Nanobody substitutions against a Photobacterium EAL domain protein

The target is an EAL domain-containing protein from Photobacterium, and the sequence used may be just one domain of it. The binder is a 121-residue nanobody (VHH), numbered sequentially along its chain rather than by an antibody scheme. Every structure and outcome here is a model's prediction, not an experimental result.

Target sequence: MGTISNGLFLMCNQKSVITKKTIIDGLSHNLFINNYQPIYNVEDNSLNGVEVLLRFKSPYLGDISPEHFIASAERENLISELFFFSANQAIKDLNYNHRLKKISINISPSTLNVPYLYRWLRDKCKDNCIPNKNVTLEITENVEYIETKTSLENIEKLKLLGFGLSIDDFGTGYSSLSRLRAIPFTELKIDKMFIENITTNYSDRKIIEHLVDLTQSMGLQTVAEGIENLETYRIVKDLGVNLCQGYFFHKPMTIDDILNVSI

Starting binder: QVQLQESGGGLVQPGGSLRLSCAASGFDFRFYQMYWVRQAPEKGLEWVSVIGVVGFFIYYADSVKGRFTVSRDNAKNTLYLQMNSLKPEDAAQYYCAKQRYGSYSDDFDVRGQGTQVTVSS

A model of the two together, with the target as the first chain:
Amino acid sequence: MGTISNGLFLMCNQKSVITKKTIIDGLSHNLFINNYQPIYNVEDNSLNGVEVLLRFKSPYLGDISPEHFIASAERENLISELFFFSANQAIKDLNYNHRLKKISINISPSTLNVPYLYRWLRDKCKDNCIPNKNVTLEITENVEYIETKTSLENIEKLKLLGFGLSIDDFGTGYSSLSRLRAIPFTELKIDKMFIENITTNYSDRKIIEHLVDLTQSMGLQTVAEGIENLETYRIVKDLGVNLCQGYFFHKPMTIDDILNVSI
Amino acid sequence: QVQLQESGGGLVQPGGSLRLSCAASGFDFRFYQMYWVRQAPEKGLEWVSVIGVVGFFIYYADSVKGRFTVSRDNAKNTLYLQMNSLKPEDAAQYYCAKQRYGSYSDDFDVRGQGTQVTVSS
């Protein structure tokens, strides 16, 4: 028996299973919305950009964890629908904002395999007066990269068009070095698991030191995630990390809040 | 069994218009992105347009943008393509398709016989 409610709670009766219908109904009823986490220049603590973080807010189920709805969307072959929705909303929300140097949007390998991806992104940025170089696509290390003709063409065209390419969660996956070799990334994100222990774990600090050296030699920017206190911030600054984000600075914000702080 | 039945093709003069339809059955049409693709003689399949599951997200190939309009009626399980300002290079067999599932494929799931569009002066 499902939990209570009148007809509009039918989705809740499936009890934590996020189905294809759940996601489609969420899109149809505007239950998806972007939040934005600020990204700061480590050198002067100024706002550099934002990471787009898609949220699923149901009036009946409450906030549905991204961990759950993203996994379901991948399984149900709807993750590209969520990407196009999230990217379109972010580009429109932040259009004409020339003070932001970066709008970072998470992309799955299956979405990289969509034949019209690079043309769609080009057109969206053009129509909203956002330079391509200010849009960065984040590819997580933990998802197997699939080399198809389409995905290789998208990556090649996106790079030629000037889009940023970021490898996310670096150091947590099996094939990090081969992915770094295969894709012309412009940025590397240092996972919060290394950052959270930087003050007490010698090995994690050494790993970060070597990652910064690697990125400098390859001409990549580095982003440190999960900065939760001043001590950690000072260490990543001393290590030469370029950008950072975390709750020490700000939790993810609504569009209204971001527009206010970005002036 | 999945079925896609295209119709509405024909012979038109350059600058003319046609409206293609695709009747879907054997699957829940509401849950799939739908595509129009076309094939000219001695050519491979060319992507023409896509429409998302709720009709929110729509995109077109550069060659047809501004001239073609895709739409869907989920209550009737029907996909449409309105083609205006037709050019000789638009002549092709037109198919509707749903995205094929699979991590290694960018192929379209073409199931119907298509409908022929011929543009002649």
């Amino acid at each position: 028996m499902g939990t209570i409610s009148n007809g509009l709670f039918l989705m809740c009766n499936q009890k934590s299973v996020i189905t294809k219908k759940t996601i489609i109904d969420g899109l149809s009823h505007n239950l998806f919305i972007n939040n934005y986490q600020p990204i700061y220049n480590v050198e002067d603590n100024s706002l550099n950009g934002v990471e787009v973080l898609l949220r699923f807010k149901s009036p009946y189920l409450g906030d549905i964890s991204p961990e759950h709805f993203i996994a379901s969307a991948e399984r149900e072959n709807l993750i590209s629908e969520l990407f196009f929705f999230s990217a379109n909303q972010a580009i429109k929300d932040l259009n004409y904002n020339h003070r932001l140097k970066k709008i970072s949007i998470n992309i799955s390998p299956s979405t990289l395999n969509v034949p019209y991806l690079y043309r769609w992104l080009r057109d969206k940025c053009k129509d909203n007066c956002i330079p391509n170089k200010n849009v960065t696509l984040e590819i997580t290390e933990n998802v197997e990269y699939i080399e198809t003709k389409t995905s290789l063409e998208n990556i090649e065209k996106l790079k030629l068009l000037g889009f940023g390419l970021s490898i996310d969660d670096f150091g947590t996956g099996y094939s990090s070095l081969s992915r770094l070799r295969a894709i012309p990334f412009t940025e590397l994100k240092i996972d919060k698991m290394f950052i959270e222990n930087i003050t007490t774990n010698y090995s994690d600090r050494k790993i970060i030191e070597h990652l910064v050296d690697l990125t400098q030699s390859m001409g990549l920017q580095t982003v440190a995630e999960g900065i939760e206190n001043l001590e950690t911030y000072r260490i990543v600054k001393d290590l030469g990390v370029n950008l950072c984000q975390g709750y020490f600075f700000h939790k993810p914000m609504t569009i209204d809040d971001i527009l206010n702080v970005s002036i | 069994q999945v079925q896609l039945q295209e119709s509405g093709g024909g012979l038109v003069q350059p600058g003319g218009s046609l409206r293609l339809s695709c009747a879907a059955s054997g699957f829940d049409f509401r849950f799939y992105q739908m595509y129009w693709v076309r094939q000219a003689p001695e050519k491979g399949l060319e992507w023409v347009s896509v429409i998302g599951v709720v009709g929110f997200f729509i995109y077109y190939a550069d060659s047809v943008k501004g001239r073609f309009t895709v739409s869907r009626d989920n209550a009737k399980n029907t996909l449409y393509l309105q083609m205006n300002s037709l050019k000789p290079e638009d002549a092709a067999q037109y198919y509707c398709a749903k995205q094929r599932y699979g991590s290694y494929s960018d192929d379209f799931d073409v199931r119907g016989q298509g409908t022929q569009v011929t543009v002649s002066s």

The site on the target combines helical residues, including K20, I24, L27, S80, E81, F84, N113, W120 and D123, with loop residues such as N77, V114, P115 and Y116. Each round alters the best design so far, called the reference, and is judged against it.

Round 1. With Y32→W in place in CDR1, the binder is predicted to bind the target worse. The tyrosine has no steady target contact, yet with tryptophan the binder cannot be placed confidently. Lost contacts do not explain this, though the larger ring may disturb the loop. Y32 stays.

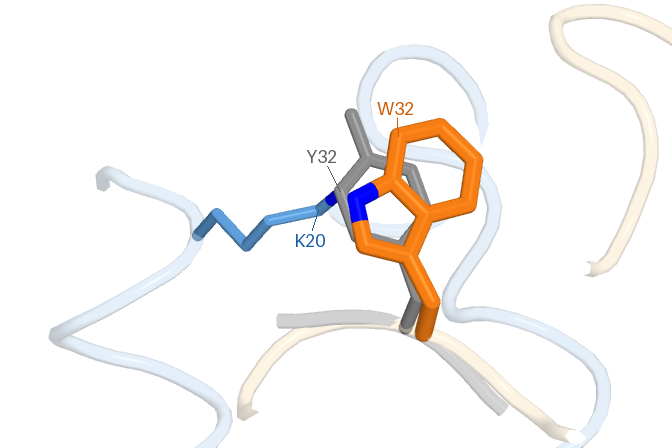
Y32→W is shown with target K20, with the old side chain in gray, the new one in orange and the target in blue. Only one of the repeated predictions is pictured each time, with dashes for its possible hydrogen bonds; the description keeps to bonds found in a majority of the models.

Round 2. Where G52→N is made in CDR2, the predicted affinity drops. The glycine only grazes target E81, and the asparagine variant has no reliable bound arrangement. Glycine fits tight spaces and allows unusual backbone angles, and either property could matter here. G52 is kept.

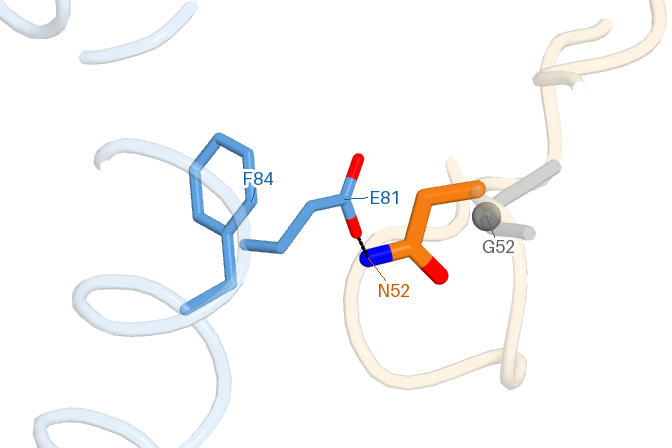
G52→N is shown with target E81 and F84.

Round 3. If you make V50→L in CDR2, modelled binding goes down. The valine rests against target Y116, whereas leucine leaves the binder's placement uncertain. Both are hydrophobic, so the likely issue is leucine's greater length or different branching. The starting design remains the reference.

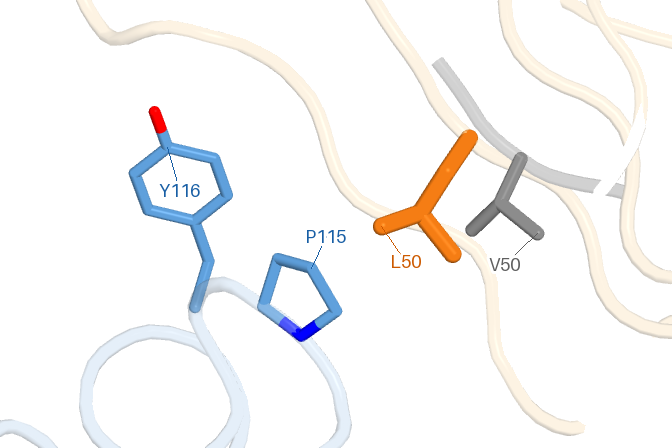
V50→L is shown with target P115 and Y116.

Round 4. For the variant with S103→G and Y104→G in CDR3, we'd expect binding on par with the reference's. Position 103 loses a faint contact with target N113, and position 104 trades packing against target I146 for a light touch on target T150. Binder K65 also approaches the like-charged target R122. Neither removed side chain seems essential in this setting, but the pair is not carried forward.

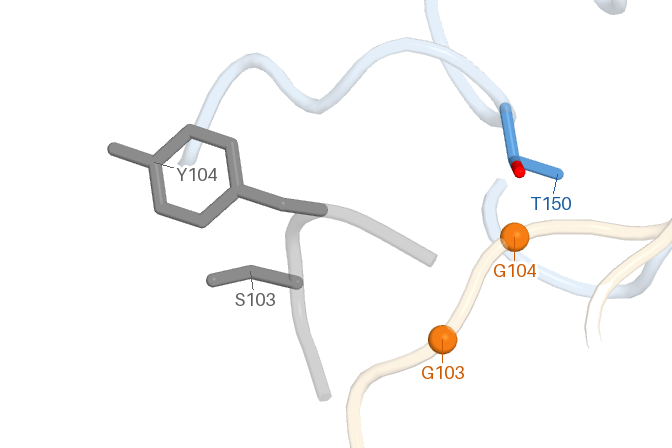
S103→G and Y104→G are shown with target T150, with the old binder overlaid on the new pose.

Round 5. The Y101→D variant, also in CDR3, is assessed here, and its predicted binding is stronger than the reference's. The tyrosine brushes target N77, while the aspartate has no steady partner, so direct contacts do not explain the gain. Elsewhere, binder Y59 gains a hydrogen bond to target R122, and binder Y104 leaves target I146 to bond with the backbone of target N77. These adjustments may help, although binder K65 again nears target R122. D101 joins the reference.

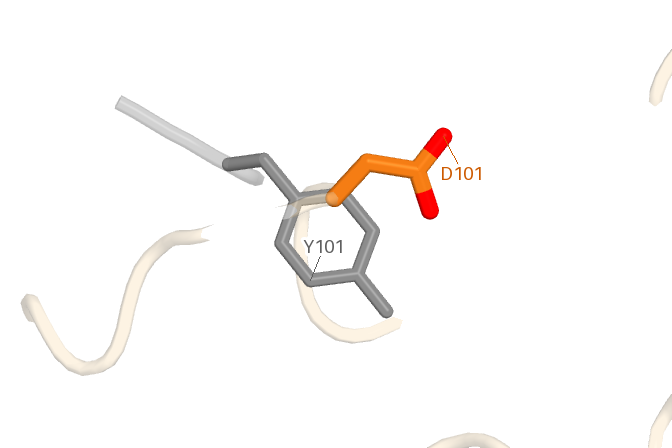
Y101→D is shown with the old binder overlaid on the new pose and no target residue near enough to draw.

Round 6. After Y59→D in CDR2, the computed affinity is far lower. The tyrosine lies against target Y116, R119, W120 and D123, and hydrogen-bonds to target R122 and D123. With aspartate, no convincing complex emerges. A short carboxylate probably cannot replace the ring's broad packing, and it may be repelled by target D123. Y59 stays.

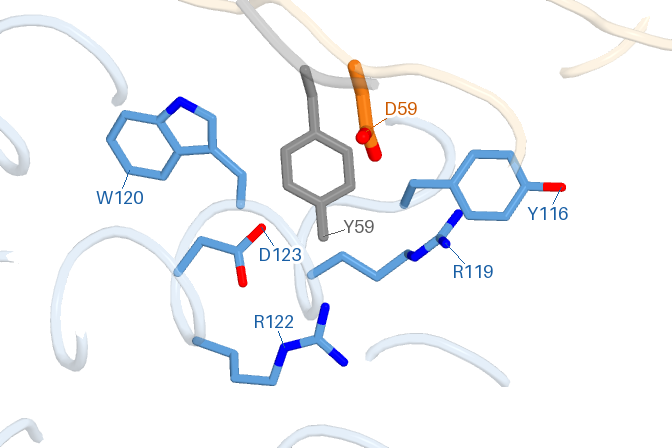
Y59→D is shown with target Y116, R119, W120, R122 and D123.

Round 7. With F57→Y in place in CDR2, the binder is expected to bind far worse. The phenylalanine nestles against target F84, V114 and W120, while the tyrosine variant cannot be positioned reliably. The only addition is a hydroxyl, which suggests that this hydrophobic patch lacks either room or a hydrogen-bond partner for it. F57 is retained.

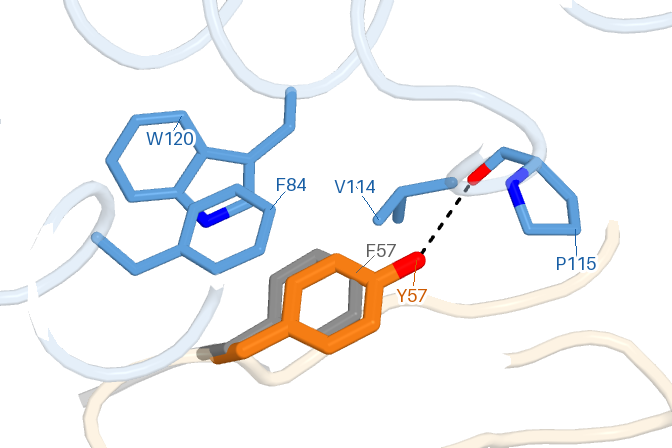
F57→Y is shown with target F84, V114, P115 and W120.

Round 8. Where G52→I is made, the predicted affinity falls sharply. Glycine's slight contact with target E81 gives way to an uncertain complex. Polar asparagine and hydrophobic isoleucine both fare poorly, which points to size or backbone geometry more than polarity. The reference is unchanged.

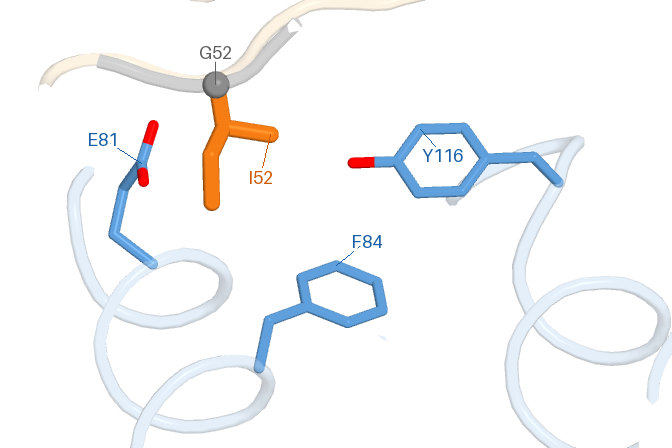
G52→I is shown with target E81, F84 and Y116.

Round 9. If you make G52→V, modelled binding goes down a long way. Valine is smaller than isoleucine, but replacing the glycine beside target E81 again leaves no trustworthy pose. A residue that hardly meets the target can still matter, perhaps by letting its neighbors sit close. G52 stays.

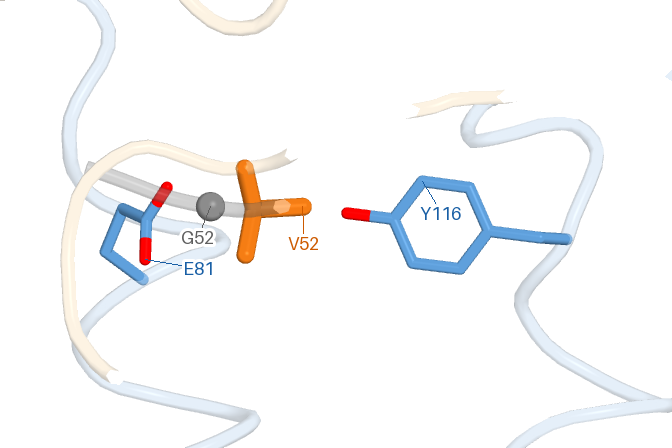
G52→V is shown with target E81 and Y116.

Round 10. For the variant with S105→G and D107→Y in CDR3, we'd expect stronger binding than the reference's. S105 only skims target P115, whereas G105 makes a backbone hydrogen bond to target N113. D107 has no steady contact, but Y107 hydrogen-bonds to target S80 and covers target V114 and P115, a nonpolar surface suited to an aromatic ring. The pose shifts: binder Q33 gains a hydrogen bond to target S80, and binder Y59 swaps its bond to target R122 for bonds to the backbone of target R119 and W120. Binder F57 loses its packing with target V114, and binder Y104 its bond to target N77. Both substitutions are carried forward, and this round cannot divide the credit.

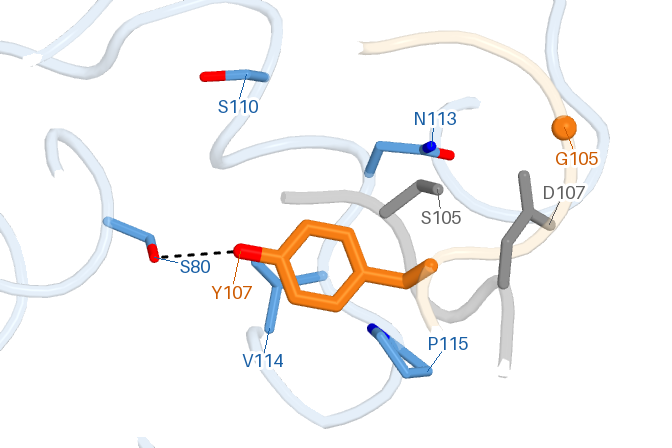
S105→G and D107→Y are shown with target S80, S110, N113, V114 and P115, with the old binder overlaid on the new pose.

Round 11. The variant assessed here combines F31→L in CDR1 with Y107→T in CDR3, and its predicted binding is weaker. Leucine keeps phenylalanine's packing against target K20 and I24. Threonine loses tyrosine's contacts with target S80, V114 and P115, and binder Y59 loses its bond to the backbone of target W120. Removing Y107 is the likelier cause, but it is not tested alone. Neither substitution is kept.

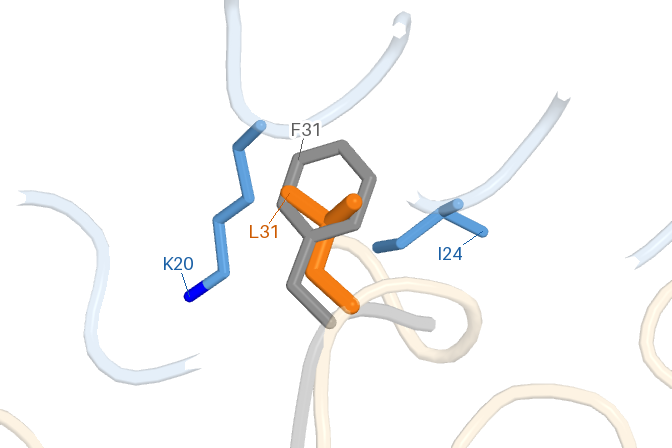
F31→L is shown with target K20 and I24.

Round 12. After S103→G alone, the computed affinity is about the same. Serine lightly touches target S110 and N113, and glycine is similarly peripheral, near target N77 and S110. Binder F31 gains a backbone hydrogen bond to target K20, while binder V53 loses packing against target E81. As in round 4, the serine seems to contribute little, and the reference stands.

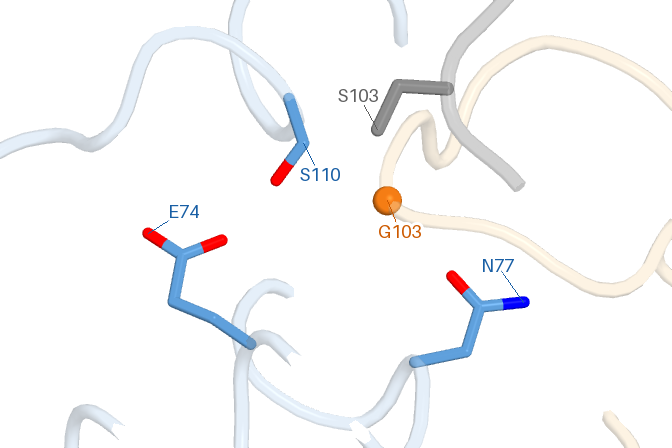
S103→G is shown with target E74, N77 and S110.

Round 13. With D101→N in place in CDR3, the binder is predicted to bind worse. Both residues merely graze target N77. However, hydrogen bonds to the target backbone disappear elsewhere: those from binder Y59 to R119 and W120, and from binder Q99 to N77. Aspartate outranks both tyrosine and the similarly sized asparagine, so its negative charge may help indirectly, although it forms no salt bridge with the target. D101 stays.

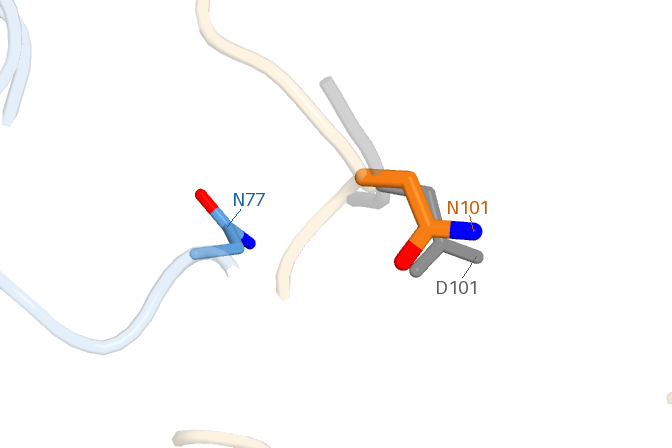
D101→N is shown with target N77.

Round 14. Where F31→G is made in CDR1, the predicted affinity climbs. The ring's packing against target K20 and I24 is gone, and the glycine backbone hydrogen-bonds to target K20. That packing appears dispensable, and a more flexible loop may settle better against this helix. G31 enters the reference.

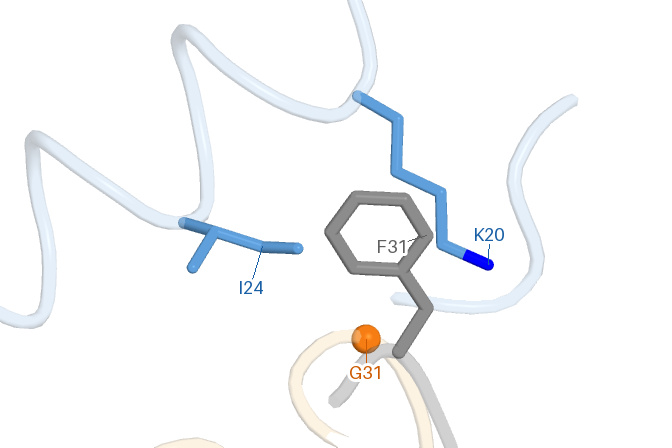
F31→G is shown with target K20 and I24.

Round 15. If you make F56→N in CDR2, modelled binding goes up. Phenylalanine sits against target F85, whereas asparagine just reaches target L27. Meanwhile, binder F108 gains packing with target P115, and binder Y35 loses packing with target Y116. The local contacts do not explain the improvement, though a smaller, polar residue may let the binder seat differently. N56 is kept.

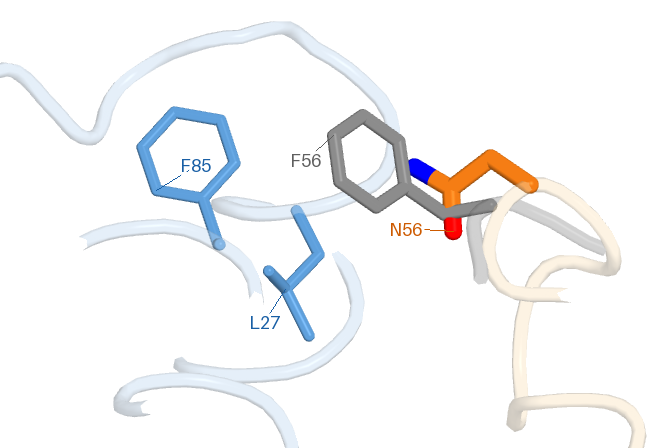
F56→N is shown with target L27 and F85.

The best design overall is that of round 15, which carries F31→G, F56→N, Y101→D, S105→G and D107→Y. Its predicted binding is far better than the starting design's, and its interface is modelled with confidence.

Final binder: QVQLQESGGGLVQPGGSLRLSCAASGFDFRGYQMYWVRQAPEKGLEWVSVIGVVGNFIYYADSVKGRFTVSRDNAKNTLYLQMNSLKPEDAAQYYCAKQRDGSYGDYFDVRGQGTQVTVSS

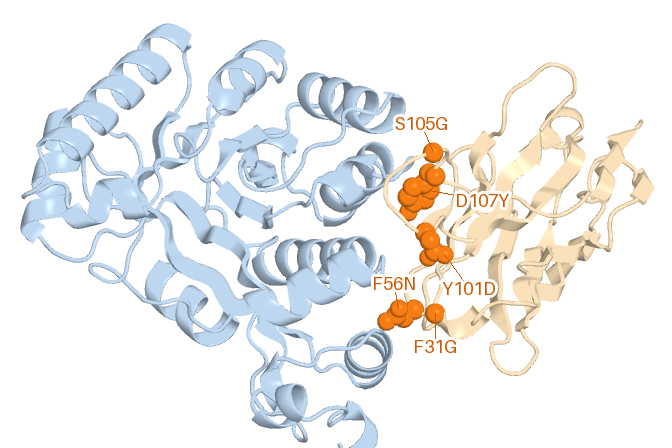
The whole final complex is shown with the target in pale blue, the binder in pale orange and the side chains that differ from the start as orange spheres.

Against this target, the predictions favor a closely fitted CDR2 core. Binder F57 supplies a nonpolar ring for target F84, Y116 and W120, while binder Y59 combines aromatic packing with hydrogen bonds around target R119, W120 and D123. A compact valine at binder position 50 and glycine at 52 complete the fit. Other binder residues support this core but are never varied: W47 meets target Y116, Q33 and V53 engage target E81, and D62 and K65 form salt bridges with target R122 and D123, respectively.

Around that core, the predictions favor binder Y107 over target V114 and P115, accompanied by binder G105, along with aspartate at 101, glycine at 31 and asparagine at 56. Binder positions 103 and 104 appear tolerant of glycine. They disfavor a side chain at 52, extra bulk at 32 or 50, a hydroxyl on the ring at 57, aspartate at 59 and loss of the negative charge at 101.